# Shaping a minibinder against the C repressor

We start with an 89-residue minibinder that pairs one of its strands with a strand of the target, the C repressor, and lays the face of its sheet against a target helix.

Target sequence: MTSQYENIIGMRKKIDAQADHIRRLEIRIHELRTAQAQHSVPEVSGIGRDFAYPRSVVLYLRTEPTDDDLRAIHDGLRSLAAAPGKEGV

Starting design: SDLDDFSLEFEDDGISFKVIEASDNVLTLKATVKEDDGTPIVVVIIVESDSDSPKEMIEEAKERAKEVLEEQKKSKKPRYSLEVLDLDD

Co-folded model of the target and the binder:
């Protein structure tokens, strides 16, 4: 029998995890914009969200991205995801 | 070197897919469709997951790209987009 207390604790953990996820997405948007400025990736014309995927981030690009642009973005995101202690930036 | 680039390209439903890069927890897929006038629509899906299977990540990215392409046609969204998708949510 699960107490009401345990249910409340479970809901708090889920809320905290969602907040951490949103913060990570915001950091990744900043990193993509920084990578765009440093590596000549296509200019971003807008930022959007798809409500069917509320934890995703969509960047709209002004020009067609090259494969090299995409590799640079991929490598930037991979490096940040792999770095220990990057949380909170 | 013979091992320096991704060779995973495939076509499905008139959409050209190319795996730009894959790592342990990040995969980047480019989907390209050409309209009747020869103008390209490019959708890039960057998938992040702690999943063990690159094949599952490719399938998720492929299915997401198809959804984005269908929405682009119906709602006249920008031709070039890049989406970061976290599968562990």
């Amino acid at each position: 029998m699960t107490s009401q207390y345990e249910n409340i604790i479970g809901m708090r953990k889920k809320i905290d995890a969602q907040a951490d996820h949103i913060r990570r997405l915001e950091i990744r948007i900043h990193e993509l914009r920084t990578a765009q400025a440093q590596h000549s990736v296509p200019e971003v014309s807008g930022i959007g969200r798809d409500f069917a995927y509320p934890r995703s981030v969509v960047l709209y690009l002004r020009t067609e991205p090259t494969d090299d642009d995409l590799r640079a973005i991929h490598d930037g995101l991979r490096s940040l995801a792999a770095a220990p202690g990057k949380e909170g930036v | 070197s013979d091992l320096d680039d991704f060779s995973l390209e495939f076509e499905d439903d008139g959409i050209s897919f190319k795996v730009i890069e894959a790592s342990d927890n990040v995969l980047t897929l480019k989907a390209t469709v050409k309209e009747d006038d020869g103008t390209p629509i490019v959708v890039v899906i960057i998938v992040e997951s702690d999943s063990d299977s690159p094949k599952e990540m490719i399938e998720e990215a492929k299915e997401r790209a198809k959804e984005v392409l269908e929405e682009q046609k119906k709602s006249k969204k920008p031709r070039y987009s890049l989406e970061v998708l976290d599968l562990d949510d």

Every structure and binding outcome here is computed; none is measured.

Binder residues Y80, L82 and V84 form backbone hydrogen bonds with the target's L61, L59 and V57. The binder's I20, V26, V44 and I46 cover the target helix from D67 to R78, with salt bridges nearby. We compare each mutant with its parent, the best design so far.

## 1. E21P/S81D

In the binder, E21 rests against target H74, near D75, and S81 touches target Y60. Substituting proline and aspartate is predicted to impair binding severely. No reliable pose emerges, so contacts cannot tell us why, though both replacements are generally poor strand formers. We keep the starting design.

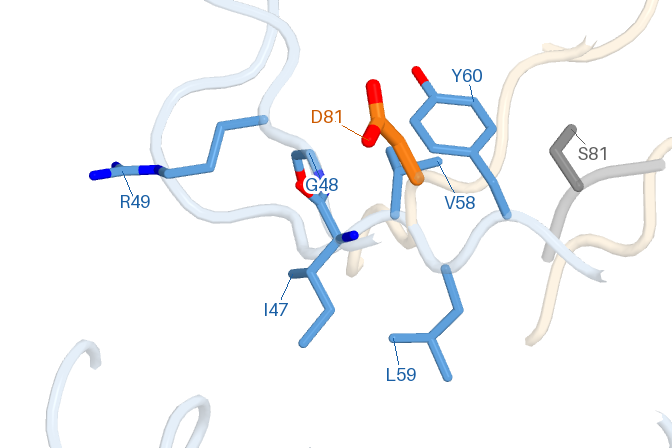
S81D overlaid on the parent's pose near target R49, V58 and Y60, with the old side chain gray, the new one orange and target residues blue. In every panel, a dashed line is a polar contact in that particular model; the text counts only contacts that most of the models share.

## 2. E83H

Binder E83, on the pairing strand, hydrogen-bonds to target S56 and touches V58. With histidine here, predicted binding is improved. H83 keeps only the V58 contact, but binder V84, L85 and L87 gain contacts with target L77, D50 and Y53, respectively. Removing a negative charge near D50 may let the strand settle more closely. This mutant becomes the parent.

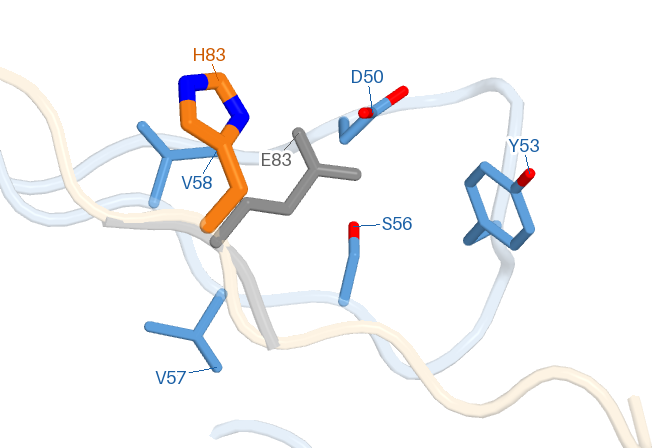
E83H beside target D50, S56 and V58.

## 3. I20L/D89W

The binder's I20 contacts target D67, L70 and R71, while its terminal D89 holds target R55 through a salt bridge and a hydrogen bond. This mutant is predicted to bind worse, and we drop it. L20 no longer reaches R71, and W89 only grazes target Q18 and R55. Either loss could be responsible.

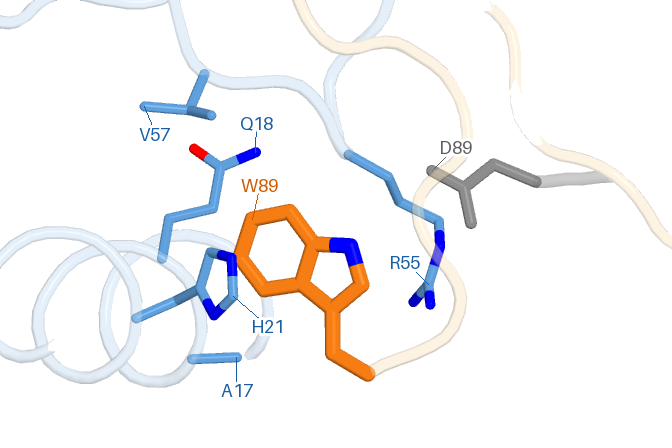
D89W near target Q18 and R55, with the parent overlaid on the new pose.

## 4. V26Y/D89W

Now the same terminal mutation accompanies a change at binder V26, a sheet residue touching target H74 and R78. The pair is computed to be unfavorable, so the parent stays. Y26 shifts to target L77, R78 and A81, and W89 lies against R55 without a salt bridge. That missing charge pair is a plausible cost in both D89W mutants, though neither isolates it.

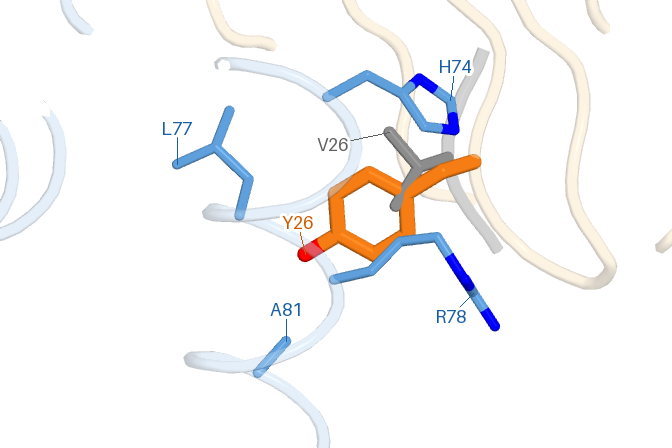
V26Y among target H74, L77, R78 and A81.

## 5. E48D/Y80W

Binder E48 forms a salt bridge with target R28, and binder Y80 lies along target L61 through E64. Predicted binding is essentially unchanged, and neither mutation is kept. The shorter D48 loses the bridge, while W80 retains the backbone bond to L61 and reaches target P65. The bridge may be dispensable, or the effects may cancel.

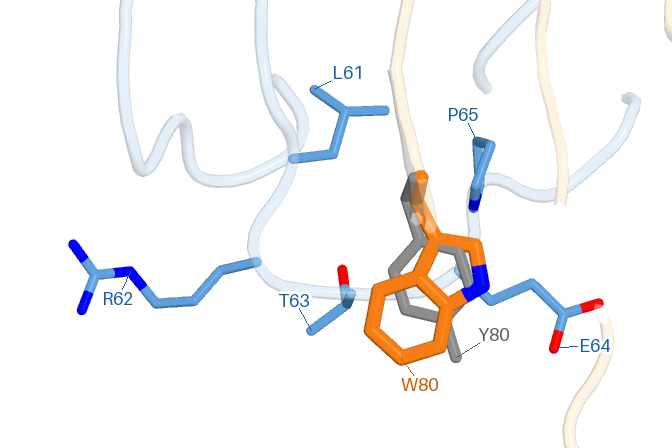
Y80W along target L61 through P65.

## 6. V26M/S81Q

We return to binder V26, against target H74 and R78, and binder S81, against target Y60. Together these mutations are predicted to improve binding. M26 keeps both partners and adds target L77, Q81 stays on Y60, and binder H83 gains a hydrogen bond to target D50. Flexible methionine may fit the helix surface better, but we cannot separate its contribution from glutamine's. Both join E83H in the parent.

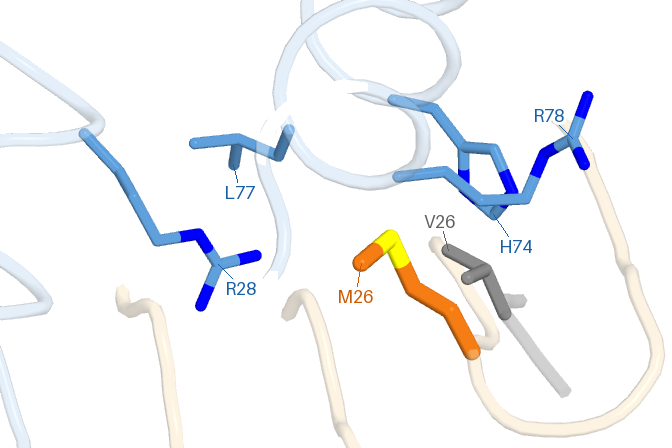
V26M beside target H74, L77 and R78.

## 7. V42A/L82N

The binder's V42 touches the target loop at E64 and P65, and its L82 nestles against target L59 and I73. By the model, this mutant is far less likely to bind, and we discard it. It cannot be placed on the target with confidence. Shrinking one hydrophobic side chain and making another polar probably undermines central packing.

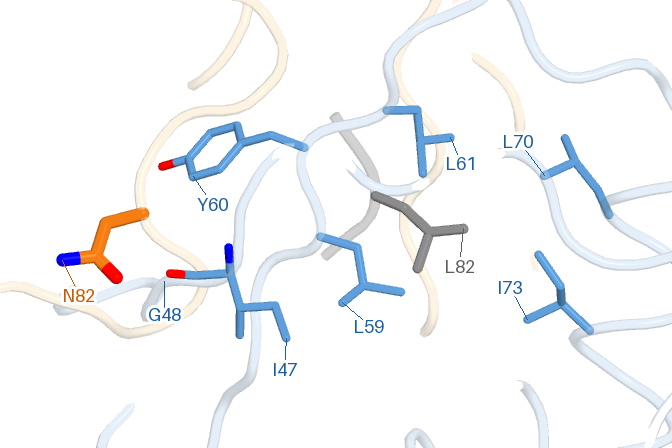
L82N overlaid on the parent's pose near target L59, L61, L70 and I73.

## 8. E60W

From a binder helix, E60 hydrogen-bonds to target Y53. Tryptophan here reduces predicted binding, so glutamate stays. W60 hardly reaches Y53, and binder H83 loses its hold on target D50. The bulky ring seems to upset a small polar network around this target loop.

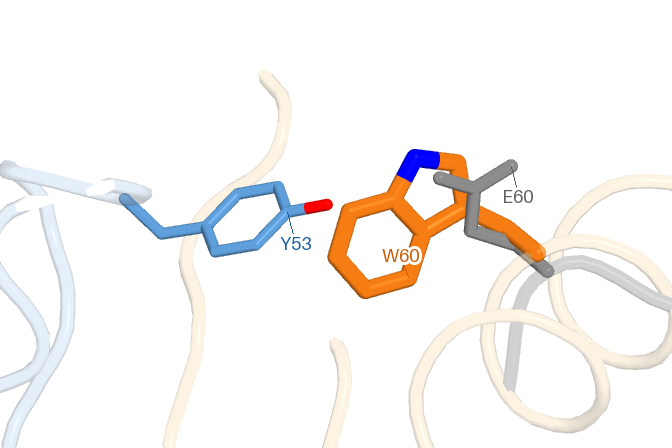
E60W next to target Y53.

## 9. S23D

Binder S23, in the sheet, hydrogen-bonds to target H74 and touches R78. Aspartate is computed to be roughly neutral and is not adopted. D23 preserves both contacts and adds a salt bridge to R78. Perhaps the cost of drawing these charges out of water offsets their attraction.

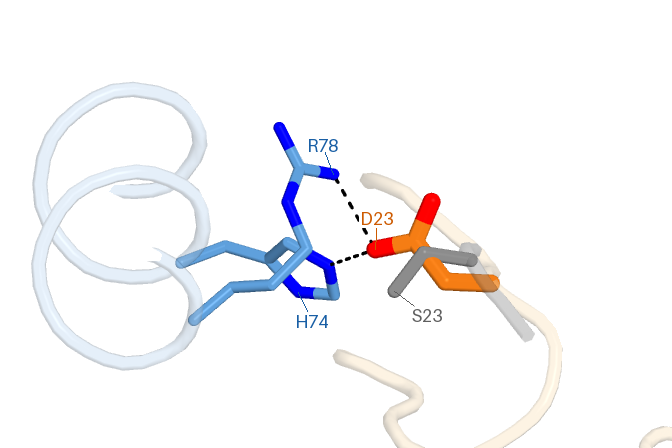
S23D with target H74 and R78.

## 10. E21A/E48K

Two binder glutamates change: E21, against target H74 and near the like-charged D75, and E48, paired with target R28. The mutant is predicted to bind about as well as the parent, which we retain. A21 still touches H74, while K48 gives up the bridge and meets target A81. Relieved repulsion might balance lost attraction, or neither may matter much.

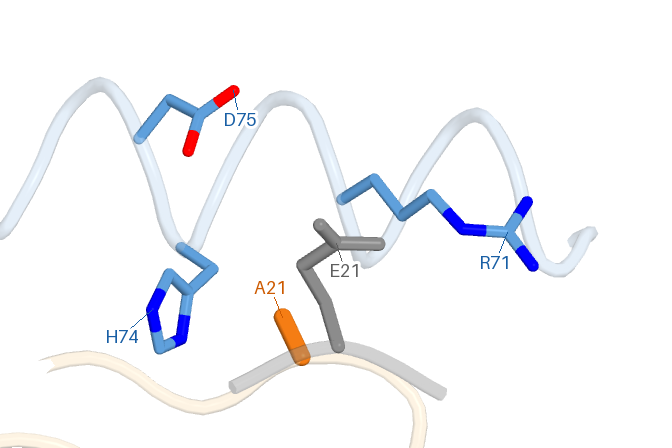
E21A near target R71, H74 and D75.

## 11. Y80W/L82W

On the binder's pairing strand, Y80 covers target L61 through P65, and L82 meets target L59 and I73. Two tryptophans here are computed to be strongly unfavorable and are rejected. Both backbone bonds survive, and W82 even adds target L61, P65 and L70, but binder P40 and V42 lose target E64. Since Y80W is tolerated in mutant 5, crowding by W82, or by both rings together, seems likely.

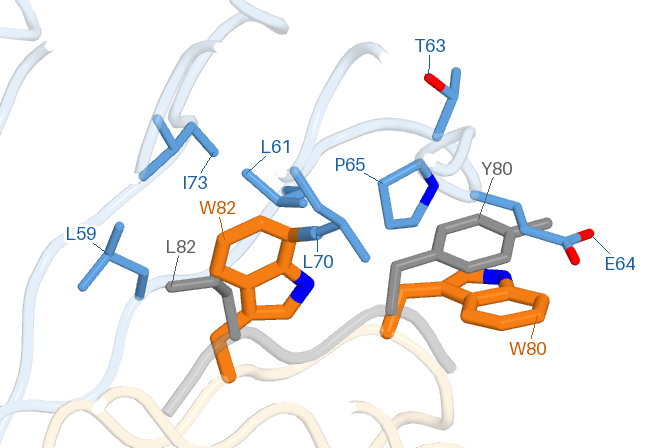
Y80W/L82W against target L59, L61, E64, P65, L70 and I73.

## 12. L85I/D86F

Farther along that strand, binder L85 touches target D50 and Y53, and binder D86 makes a backbone bond with target R55. Predicted binding holds about level, and the parent stands. I85 keeps only Y53, while F86 retains the bond and adds packing against target L25 and R55. A small loss may offset a small gain.

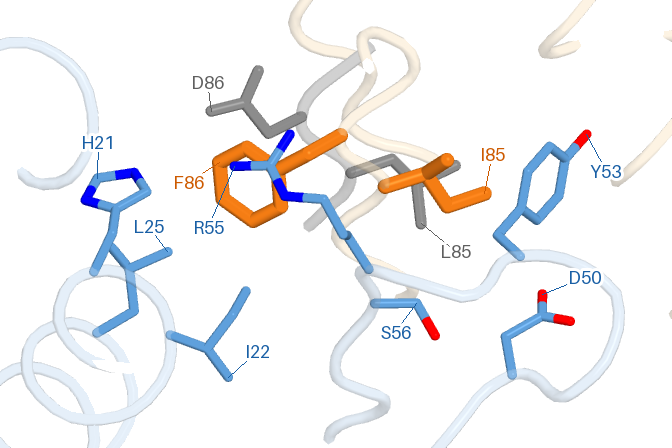
L85I/D86F near target L25, D50, Y53 and R55.

## 13. L82W/D86Q

Here we replace binder L82, against target L59 and I73, and binder D86, backbone-paired with target R55. The combination is predicted to impair binding and is set aside. W82 keeps leucine's partners and Q86 adds target L25, but binder V84 loses target L77. Excess bulk at position 82 is again the suspect, although it is not tested alone.

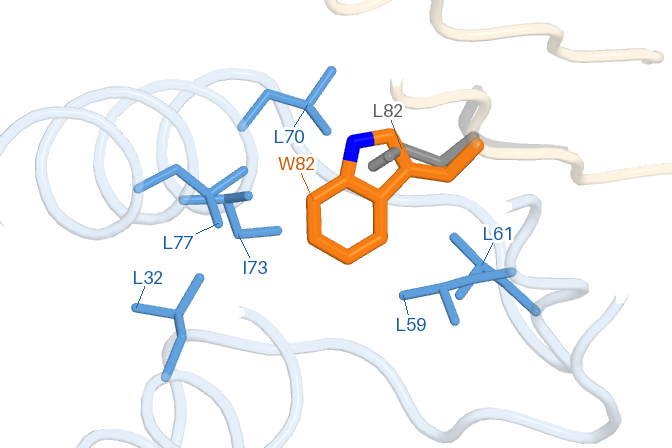
L82W among target L59, I73 and L77.

## 14. R64H/D86F

The binder's helical R64 forms a salt bridge with target D50 and leans on Y53; its D86 pairs with target R55. By the model, this mutant is about as likely to bind as the parent, which remains. H64 hydrogen-bonds to D50 and still touches Y53, apparently an adequate substitute. F86 keeps the backbone bond and rests against R55.

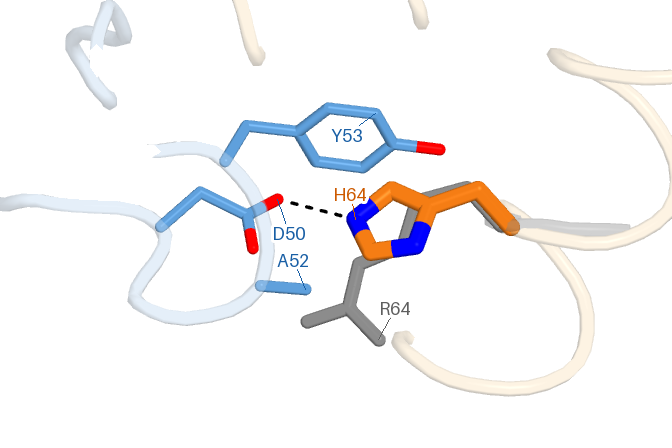
R64H beside target D50, A52 and Y53.

## 15. D86F

Now binder D86, the backbone partner of target R55, changes alone. Predicted binding is about the same, so we keep aspartate. The new ring lies against R55 and the bond persists, suggesting that this position works mainly through its backbone.

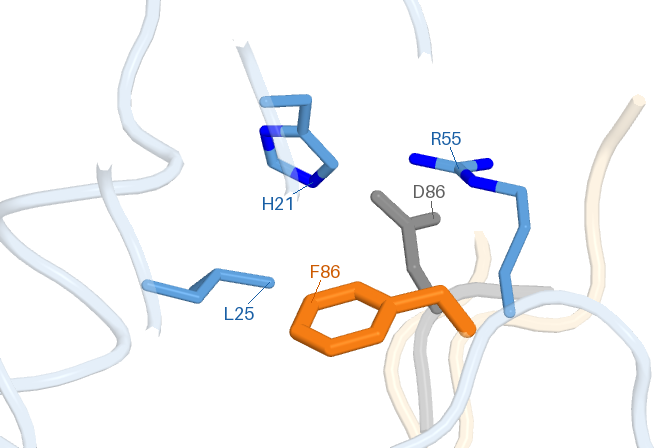
D86F near target H21, L25 and R55.

## 16. K18H/E21Y

Binder K18 forms a salt bridge with target D67 but sits near the positive R71; binder E21 touches target H74 near the negative D75. These mutations are computed to make little difference and are not carried forward. H18 scarcely contacts D67, whereas Y21 spreads over R71, H74 and D75 and hydrogen-bonds to D75. Those gains may compensate for the lost bridge.

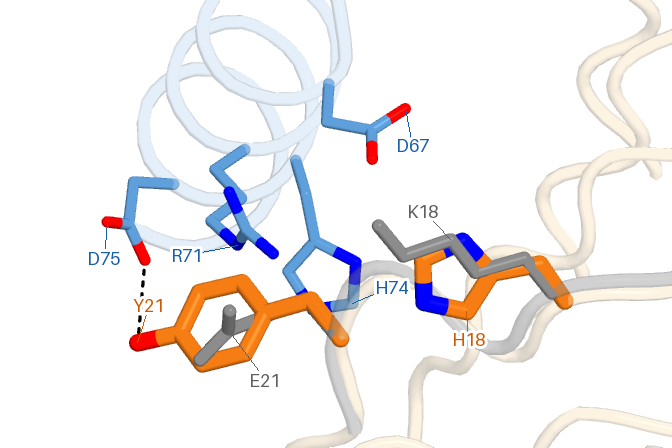
K18H/E21Y along target D67, R71, H74 and D75.

## 17. E48D/L82S

We shorten two binder side chains: E48, paired with target R28, and L82, against target L59 and I73. Predicted binding is sharply reduced, and the parent stays. D48 maintains the salt bridge, and S82 keeps its contacts with L59 but loses I73. With E48D tolerated in mutant 5, lost hydrophobic packing at position 82 is the likelier cause.

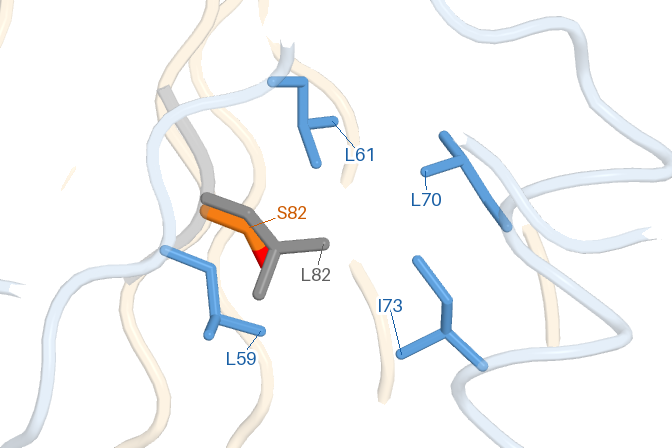
L82S facing target L59, L61, L70 and I73.

## 18. P78T

Binder P78, in the loop before the pairing strand, rests on target Y60. Threonine leaves predicted binding much as it is, and we retain proline. T78 also touches Y60, so this contact does not appear to require proline's rigid ring.

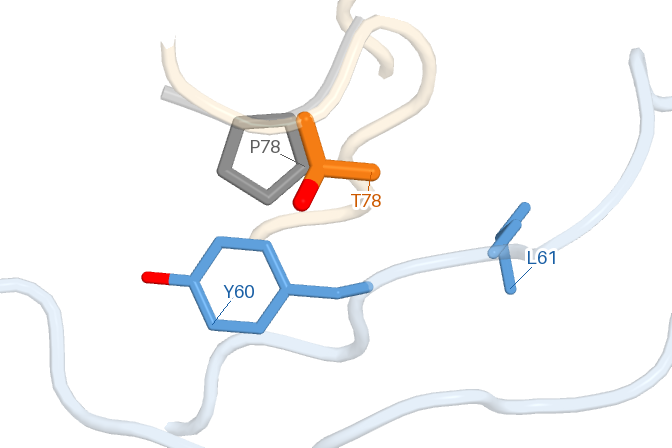
P78T beside target Y60 and L61.

## 19. S23E/D86S

Binder S23 contacts target H74 and R78, and binder D86 bonds to the backbone of target R55. The pair is computed to be about neutral and is not kept. E23 gains a salt bridge to R78 but approaches the target's negative D75, possibly an even trade. S86 preserves the backbone bond.

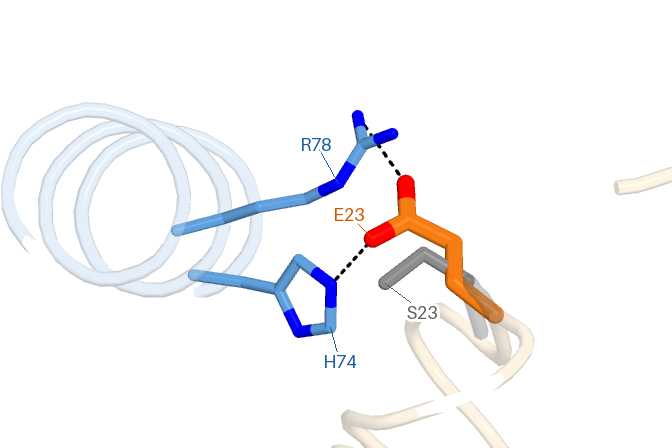
S23E with target H74 and R78.

## What this target wants

The best design overall is mutant 6, which carries V26M/S81Q/E83H. It is predicted to bind far better than the starting design, with a confidently modelled interface.

Final design: SDLDDFSLEFEDDGISFKVIEASDNMLTLKATVKEDDGTPIVVVIIVESDSDSPKEMIEEAKERAKEVLEEQKKSKKPRYQLHVLDLDD

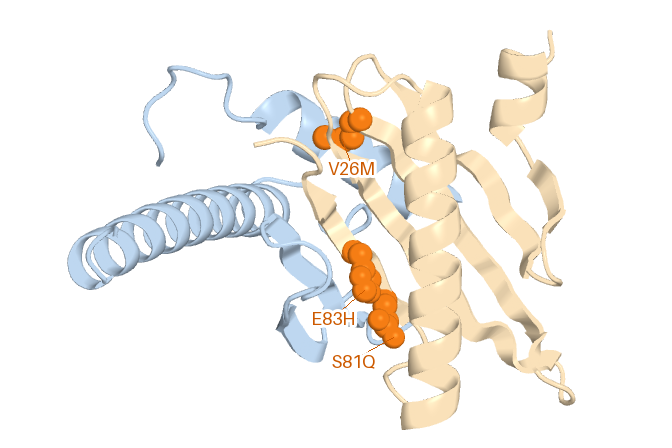
The final complex, with the target pale blue, the binder pale orange and the V26M/S81Q/E83H side chains as orange spheres.

The predictions favor a binder strand whose positions 80, 82, 84 and 86 pair with the target's backbone at L61, L59, V57 and R55. Position 82 appears to need a medium-sized hydrophobic side chain against target L59 and I73. Every mutant replacing that leucine fares worse, though each carries a second mutation.

Near the target's D50 and Y53, the model prefers histidine to glutamate at binder position 83, and a hydrogen-bonding glutamate to tryptophan at 60. Against target H74, L77 and R78 it favors flexible, hydrophobic methionine at binder position 26, tested only together with glutamine at 81.

Binder positions 23, 48, 78 and 86 tolerate changes, and an extra salt bridge to target R78 brings no predicted gain. Above all, the predictions argue against polar or oversized residues at binder position 82. More tentatively, they caution against putting poor strand formers at 21 and 81, and against trading the terminal aspartate that holds target R55 for tryptophan.